Student: A methionine sits amid the helical site on this PadR family transcriptional regulator, with leucines and arginines nearby. What suits such a surface?

Target: METGGRGRRRVFDSGELRLVLLKLISDQPRHGYDLIRSIEELTGGEYSPSPGIVYPTLTLLQEMGHIREDDTGGGRKTFAITQDGAVFLAQNKTVVEALFERLAALGIERARTDRMPIRRAMGNLRTVLIHRLGREQVSAETLHQITAILDDAAQRIERL

Starting minibinder: MDWEQLRRVIERVIRLVMRLIDRMEEEIDRAPISPEEKEELKRDIREVKEELREWRRDFRRIFRRKERRERQ

The two are predicted to dock like this:
Amino acid sequence: METGGRGRRRVFDSGELRLVLLKLISDQPRHGYDLIRSIEELTGGEYSPSPGIVYPTLTLLQEMGHIREDDTGGGRKTFAITQDGAVFLAQNKTVVEALFERLAALGIERARTDRMPIRRAMGNLRTVLIHRLGREQVSAETLHQITAILDDAAQRIERL
Amino acid sequence: MDWEQLRRVIERVIRLVMRLIDRMEEEIDRAPISPEEKEELKRDIREVKEELREWRRDFRRIFRRKERRERQ
């Protein structure tokens, strides 16, 4: 059951995830973990499907005859698209394009809302300064070095 | 003396970051996004501004303590 009311949206249903994985494998043969990483990268970290969802979906694609195991050695399975998979992908071209537009939009949305990195940077700086300056003894050399660092940062910020 | 210079630079950095955050808030007011999204982003901005004000208070307390110890 979906957790509506917490402000989270379901990203893809099982049929949609199937098409996303098939397209990624079509672009190049991949390990299952590479597929998870690829989706995470496309969305800037907003969405990362679990192995517990991805691997059963890959098994289904295999059973449907759309992908096959590629014997690349090393003990990890690499998946490659079959001719039937390529036909199926082409039959669903419009849906696939829309799905990848949604993935890219999540990545763009993440980049826009990540304008709060300044909050994290200021918080980290505050913590370090409080700890360093809160010690009972702080040398004059340390005070001068910290002052110079912050003064340089302020000058660089003002030039932006 | 040295503590006063550091205090002034820290205040300057905080002031500069406050100005940047004010500009971000203006951009949000004009952004073509829903009123609900605007309010959520503006709430985040208010929280950051309050955190920066707490920064000032924390450092003022530290500097007063250090200035007193130098005199003693």

Tutor: Its helix 1 and helix 2 both meet that methionine, the target's M122. Structures and outcomes here are computed, not measured. Substitutions are in the binder, residues numbered above 100 are the target's, and each step is compared with the parent, the best design so far.

Student: Is F59W, in helix 2, predicted to bind more strongly or more weakly?

Tutor: Neither. Tryptophan covers L129, I130 and L133 just as phenylalanine does, so the larger ring seems to add little. F59 stays.

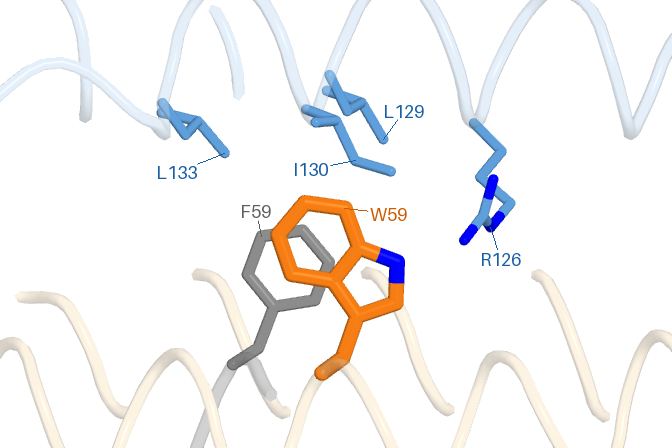
F59W beside L129, I130 and L133, with the old side chain gray, the new orange and target residues blue. Each close-up shows one of several predicted models, with close polar atoms joined by dashes; a bond that most other predictions lack is treated as absent in the text.

Student: Would skipping W55F, in helix 2, mean missing a better binder?

Tutor: Yes, predicted binding improves, making this the parent. Phenylalanine gives up tryptophan's hydrogen bond to the M122 backbone but still rests against M122, L125, R126 and L129. The smaller ring may fit this largely greasy patch more comfortably.

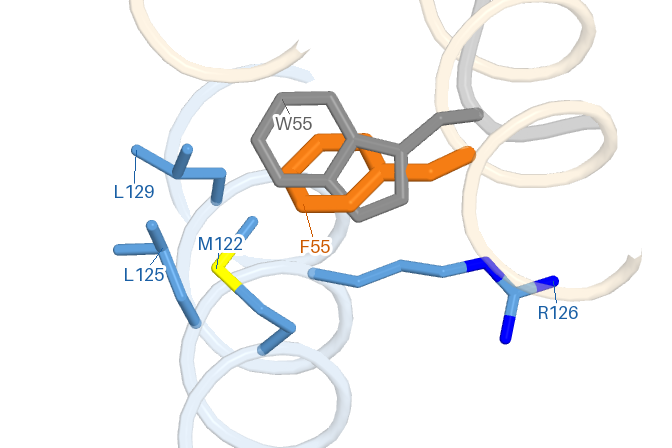
W55F with M122, L125, R126 and L129.

Student: Do V9A and V13L in helix 1, with V48A and I62L in helix 2, sacrifice strength?

Tutor: No, predicted strength improves, and all are carried forward. L13 reaches M122 and A154, which valine only grazes. A9 keeps L150 but leaves D151, A48 adds M116 to its R119 contact, and position 62 shifts from I130 to L133. Better nonpolar fit is plausible, but no substitution can be credited alone.

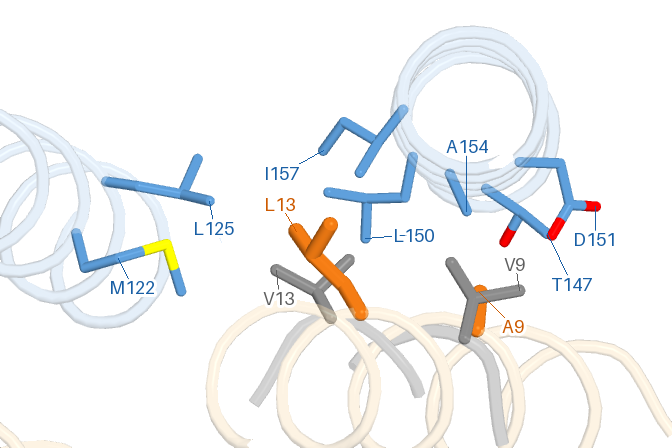
V13L and V9A near M122, L150, D151 and A154.

Student: Do M24A in helix 1 and L41E, I45L and E51K in helix 2 help or hurt?

Tutor: They hurt predicted binding badly, so the parent stands. E41 gains a salt bridge to R115, but positions 24 and 45 let go of M116. Lysine at 51 also loses glutamate's bridge to R119, and may repel that arginine.

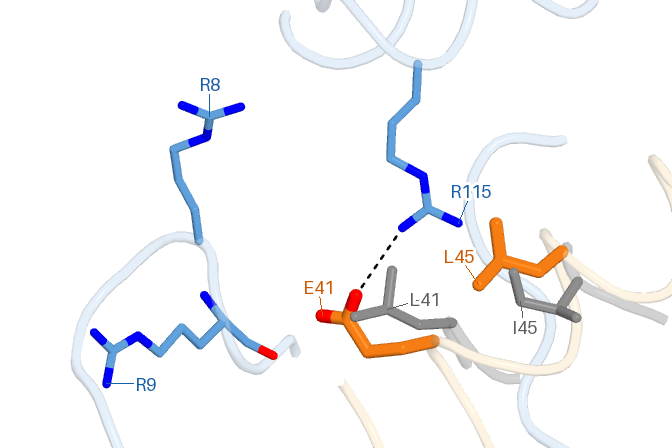
L41E and I45L near the target's R8, R9 and R115, with the old binder laid onto the new pose.

Student: Stronger or weaker with R12K, V17A and L20M in helix 1, plus D58E in helix 2?

Tutor: About equal in the prediction, so none is kept. K12 holds the salt bridge to E158 but not arginine's to D151. A17 still meets I118 and M122, position 20 stays peripheral, and E58 still pairs with R126. Largely preserved chemistry may explain the tie.

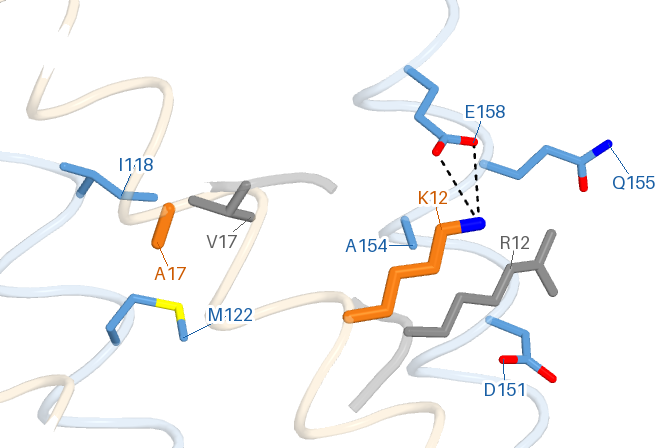
R12K and V17A near I118, M122, D151 and E158.

Student: Would passing over L13Y, with D44Q and K66T in helix 2, cost us a better binder?

Tutor: No, predicted binding falls sharply. Tyrosine leaves M122 and A154 for L125, perhaps too bulky for leucine's place. Neutral Q44 trades a salt bridge with R115 for a hydrogen bond to its backbone, and short T66 loses lysine's bonds to the L133 and R135 backbone.

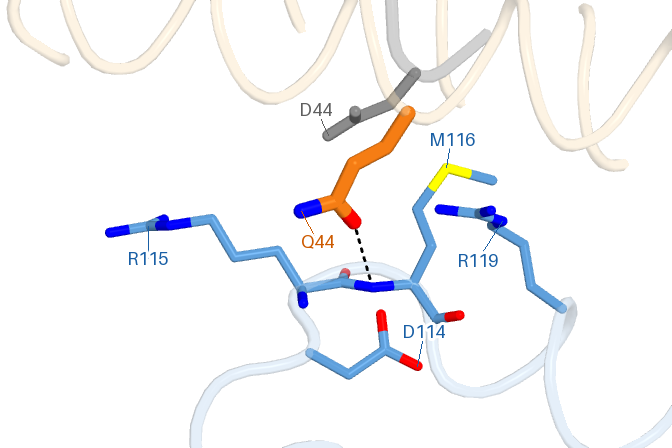
D44Q near R115, M116 and R119.

Student: Do L13R and L16T in helix 1, with E54N and K66D in helix 2, sacrifice strength?

Tutor: Yes, heavily, by prediction. No reliable bound arrangement emerges, so the new contacts are unknown. In the parent, both leucines lie against A154, E54 pairs with R126, and K66 bonds to target backbone. Putting charge into the nonpolar seat at 13 is one possible cause.

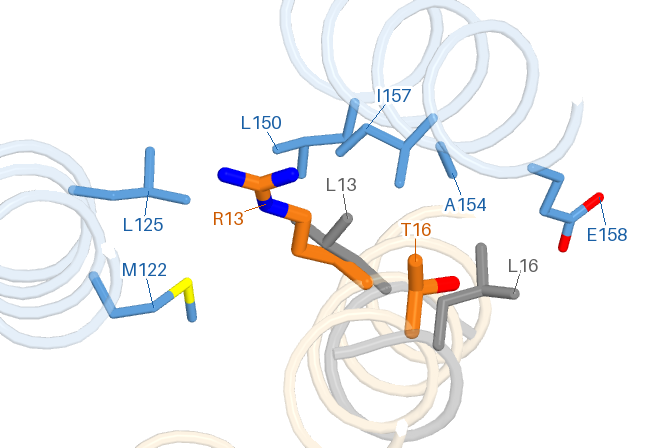
L13R and L16T with M122, A154 and E158.

Student: Does A48K, in helix 2, help or hurt?

Tutor: It greatly hurts predicted binding. Alanine nestles against M116 and R119, whereas lysine keeps only R119, and the binder's I21 and M24 lose M116 too. A long, positive side chain probably crowds this spot beside an arginine.

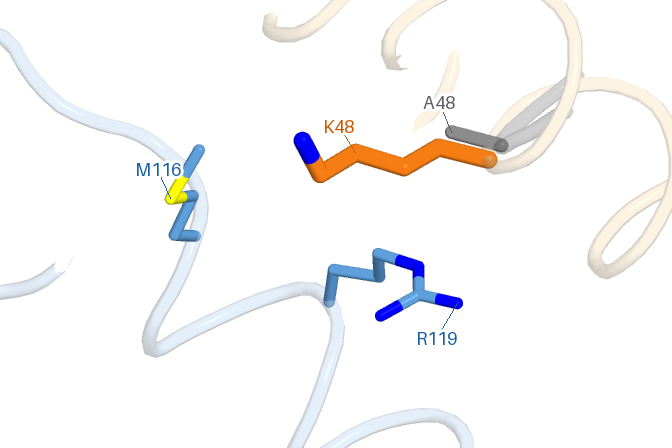
A48K with M116 and R119, the old binder laid onto the new pose.

Student: Stronger or weaker with I10L and L16A in helix 1, and E51D in helix 2?

Tutor: Stronger, as modelled, and this becomes the parent. L10 keeps L150, position 16 moves from A154 and E158 to I157, and the shorter D51 retains the R119 salt bridge. The binder's A9 gains T147, and L13 exchanges M122 for A153. Helix 1 may settle better, though the substitutions' shares are unknown.

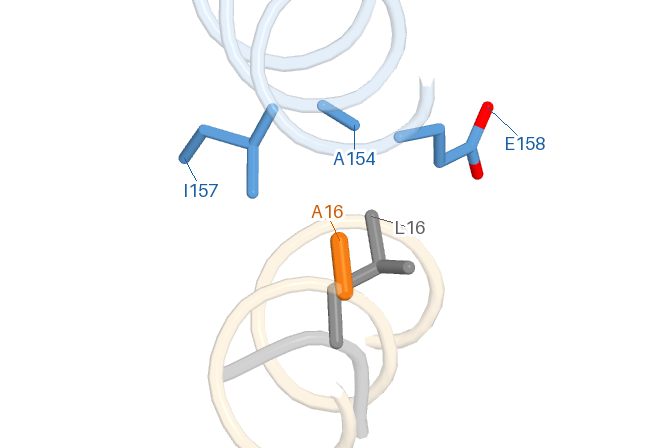
L16A with A154, I157 and E158.

Student: Would omitting L6V in helix 1, with E36R and E54D in helix 2, forfeit a better binder?

Tutor: No, expected binding is about the same. Valine trades leucine's L133 and I146 for L143, another hydrophobic partner. Positions 36 and 54 have no stable target contact before or after.

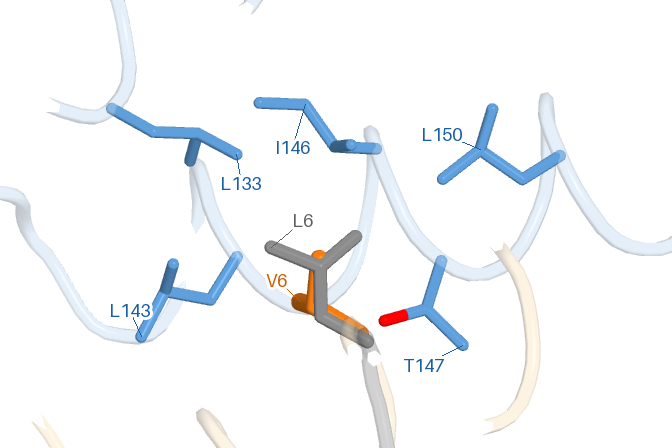
L6V among L133, L143 and I146.

Student: Do R12F and L13H in helix 1, with E47K and K66R in helix 2, sacrifice strength?

Tutor: Yes, the predicted loss is large. F12 cannot form arginine's salt bridges to D151 and E158, and K47 forfeits glutamate's to R119. H13 puts a polar ring against M122, L150 and A153, while R66 keeps the backbone bond to R135 but not L133. Lost charge pairing probably contributes.

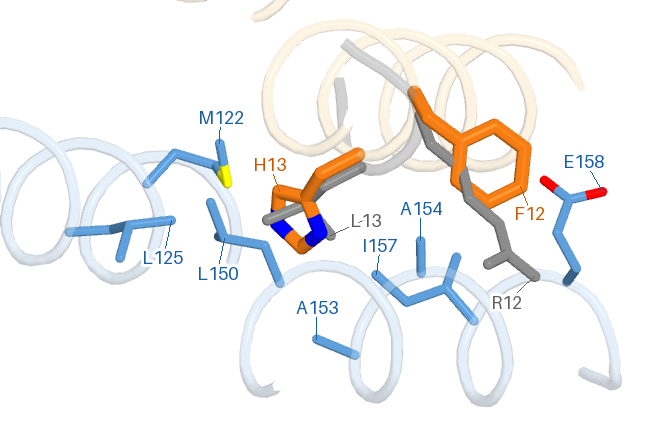
L13H and R12F near M122, L150, A153 and E158.

Student: Do D2A and Q5P in helix 1, with D44E and E47D in helix 2, help or hurt?

Tutor: Neither, by prediction, and the parent stays. A2 loses a hydrogen bond to H144, and position 5 remains marginal. E44 switches from R115 to R119, while D47 keeps R119 and adds the target's R6. Both remain acids among arginines, which may be what counts.

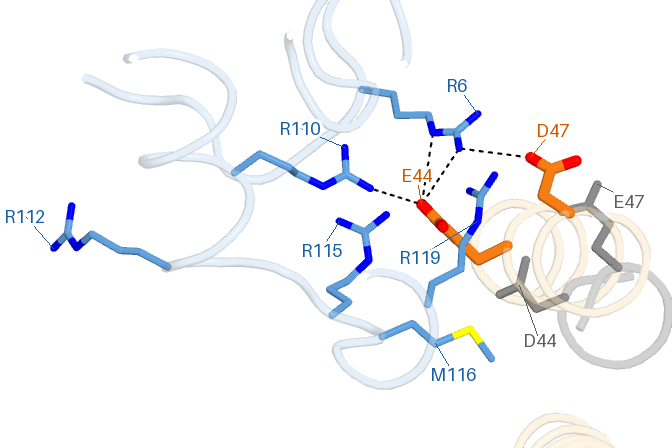
D44E and E47D near the target's R6, R115 and R119.

Student: Is E54R, in helix 2, stronger or weaker?

Tutor: Neither, computationally. In this parent, neither side chain holds the target steadily, which may be why reversing the charge is tolerated.

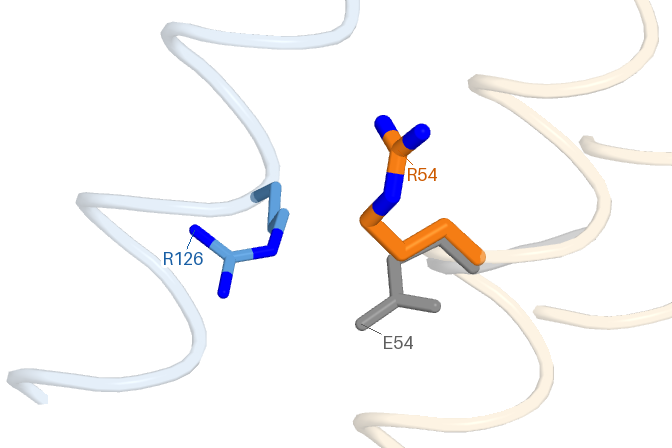
E54R near R126.

Student: Would dropping L6V on its own mean missing a better binder?

Tutor: No, predicted binding is again level. The same exchange of L133 and I146 for L143 occurs, suggesting either hydrophobic side chain serves.

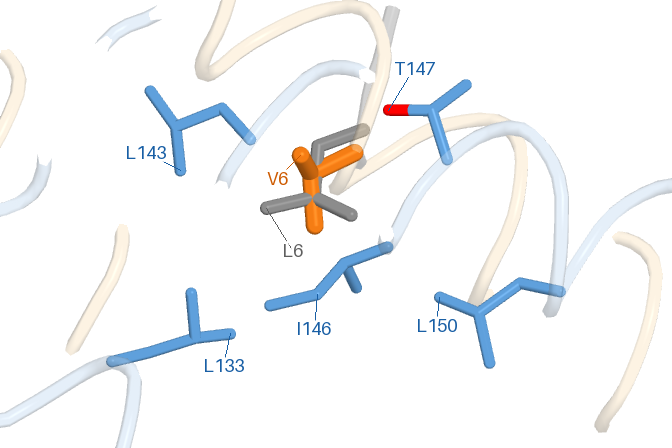
L6V with L133, L143 and I146.

Student: Does P32D, in the loop, sacrifice strength?

Tutor: No, modelled strength is preserved without a gain. Neither proline nor aspartate engages the target.

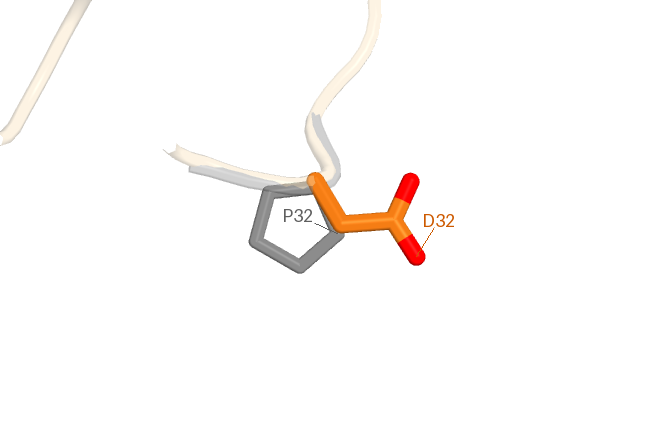
P32D with no target residue close enough to draw, the old binder laid onto the new pose.

Student: Does L52Y, in helix 2, help or hurt?

Tutor: It hurts predicted binding. Tyrosine keeps leucine's M122 contact and adds a hydrogen bond to the I118 backbone, so contacts alone don't explain it. Accommodating a bulky, polar-tipped ring may cost more than the bond returns.

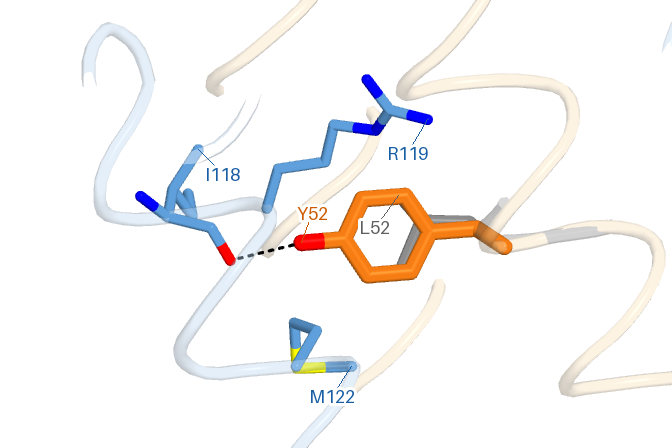
L52Y with I118, R119 and M122.

Student: Stronger or weaker with V17T in helix 1, and D51S and D58A in helix 2?

Tutor: Weaker, the prediction says. T17 still touches M122, though with a more polar side chain. S51 and A58 give up salt bridges to R119 and R126, a likely part of the cost.

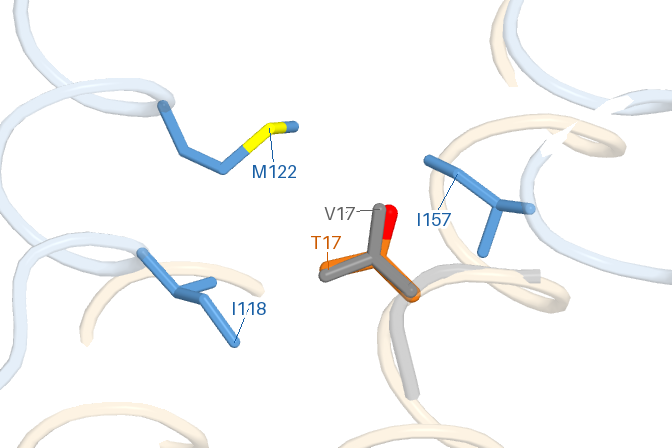
V17T near I118, M122 and I157, the old binder laid onto the new pose.

Student: Would leaving out Q5P alone forfeit a better binder?

Tutor: No, expected binding hardly moves. Glutamine only brushes H144 and T147, and proline only T147. This near the start of helix 1, proline may disturb little.

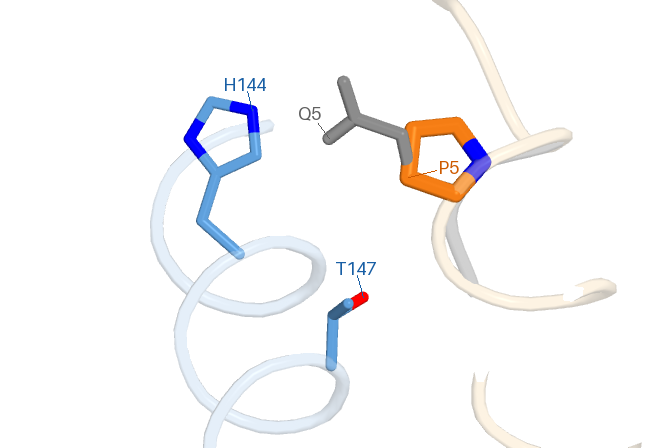
Q5P near H144 and T147.

Student: Which design comes out best?

Tutor: The one combining V9A, I10L, V13L, L16A, V48A, E51D, W55F and I62L. Its interface is confidently modelled, and its predicted binding far exceeds the start's.

Final binder: MDWEQLRRALERLIRAVMRLIDRMEEEIDRAPISPEEKEELKRDIREAKEDLREFRRDFRRLFRRKERRERQ

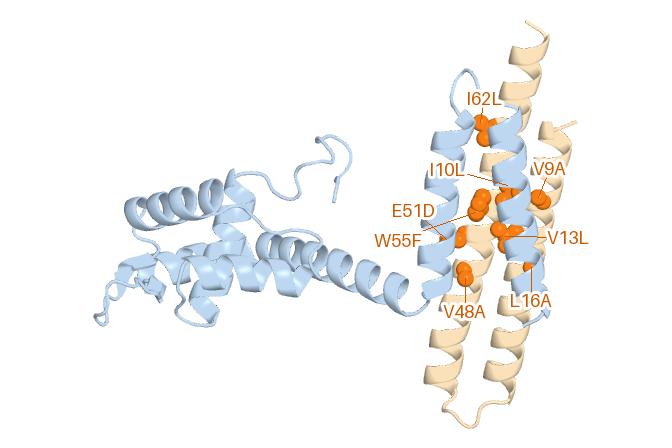
The final complex, target pale blue and binder pale orange, with side chains changed from the start as orange spheres.

Student: So what does this target want?

Tutor: The predictions favor a hydrophobic center: binder L52 and F55 against M122, F59 and L62 against L133, L10 on L150, and L13 on A153 and A154. Alanine suits 9, 16 and 48, with M24 helping cover M116. Around this, they favor acids at 44, 47, 51 and 58 facing R115, R119 and R126, a positive residue at 12 facing D151 and E158, and K66 reaching the backbone around R135.

They disfavor lysine at 48 and tyrosine at 52, each tested alone. On evidence from combined substitutions only, they also argue against polar rings or charge at 13, and against giving up the acids that face the arginines.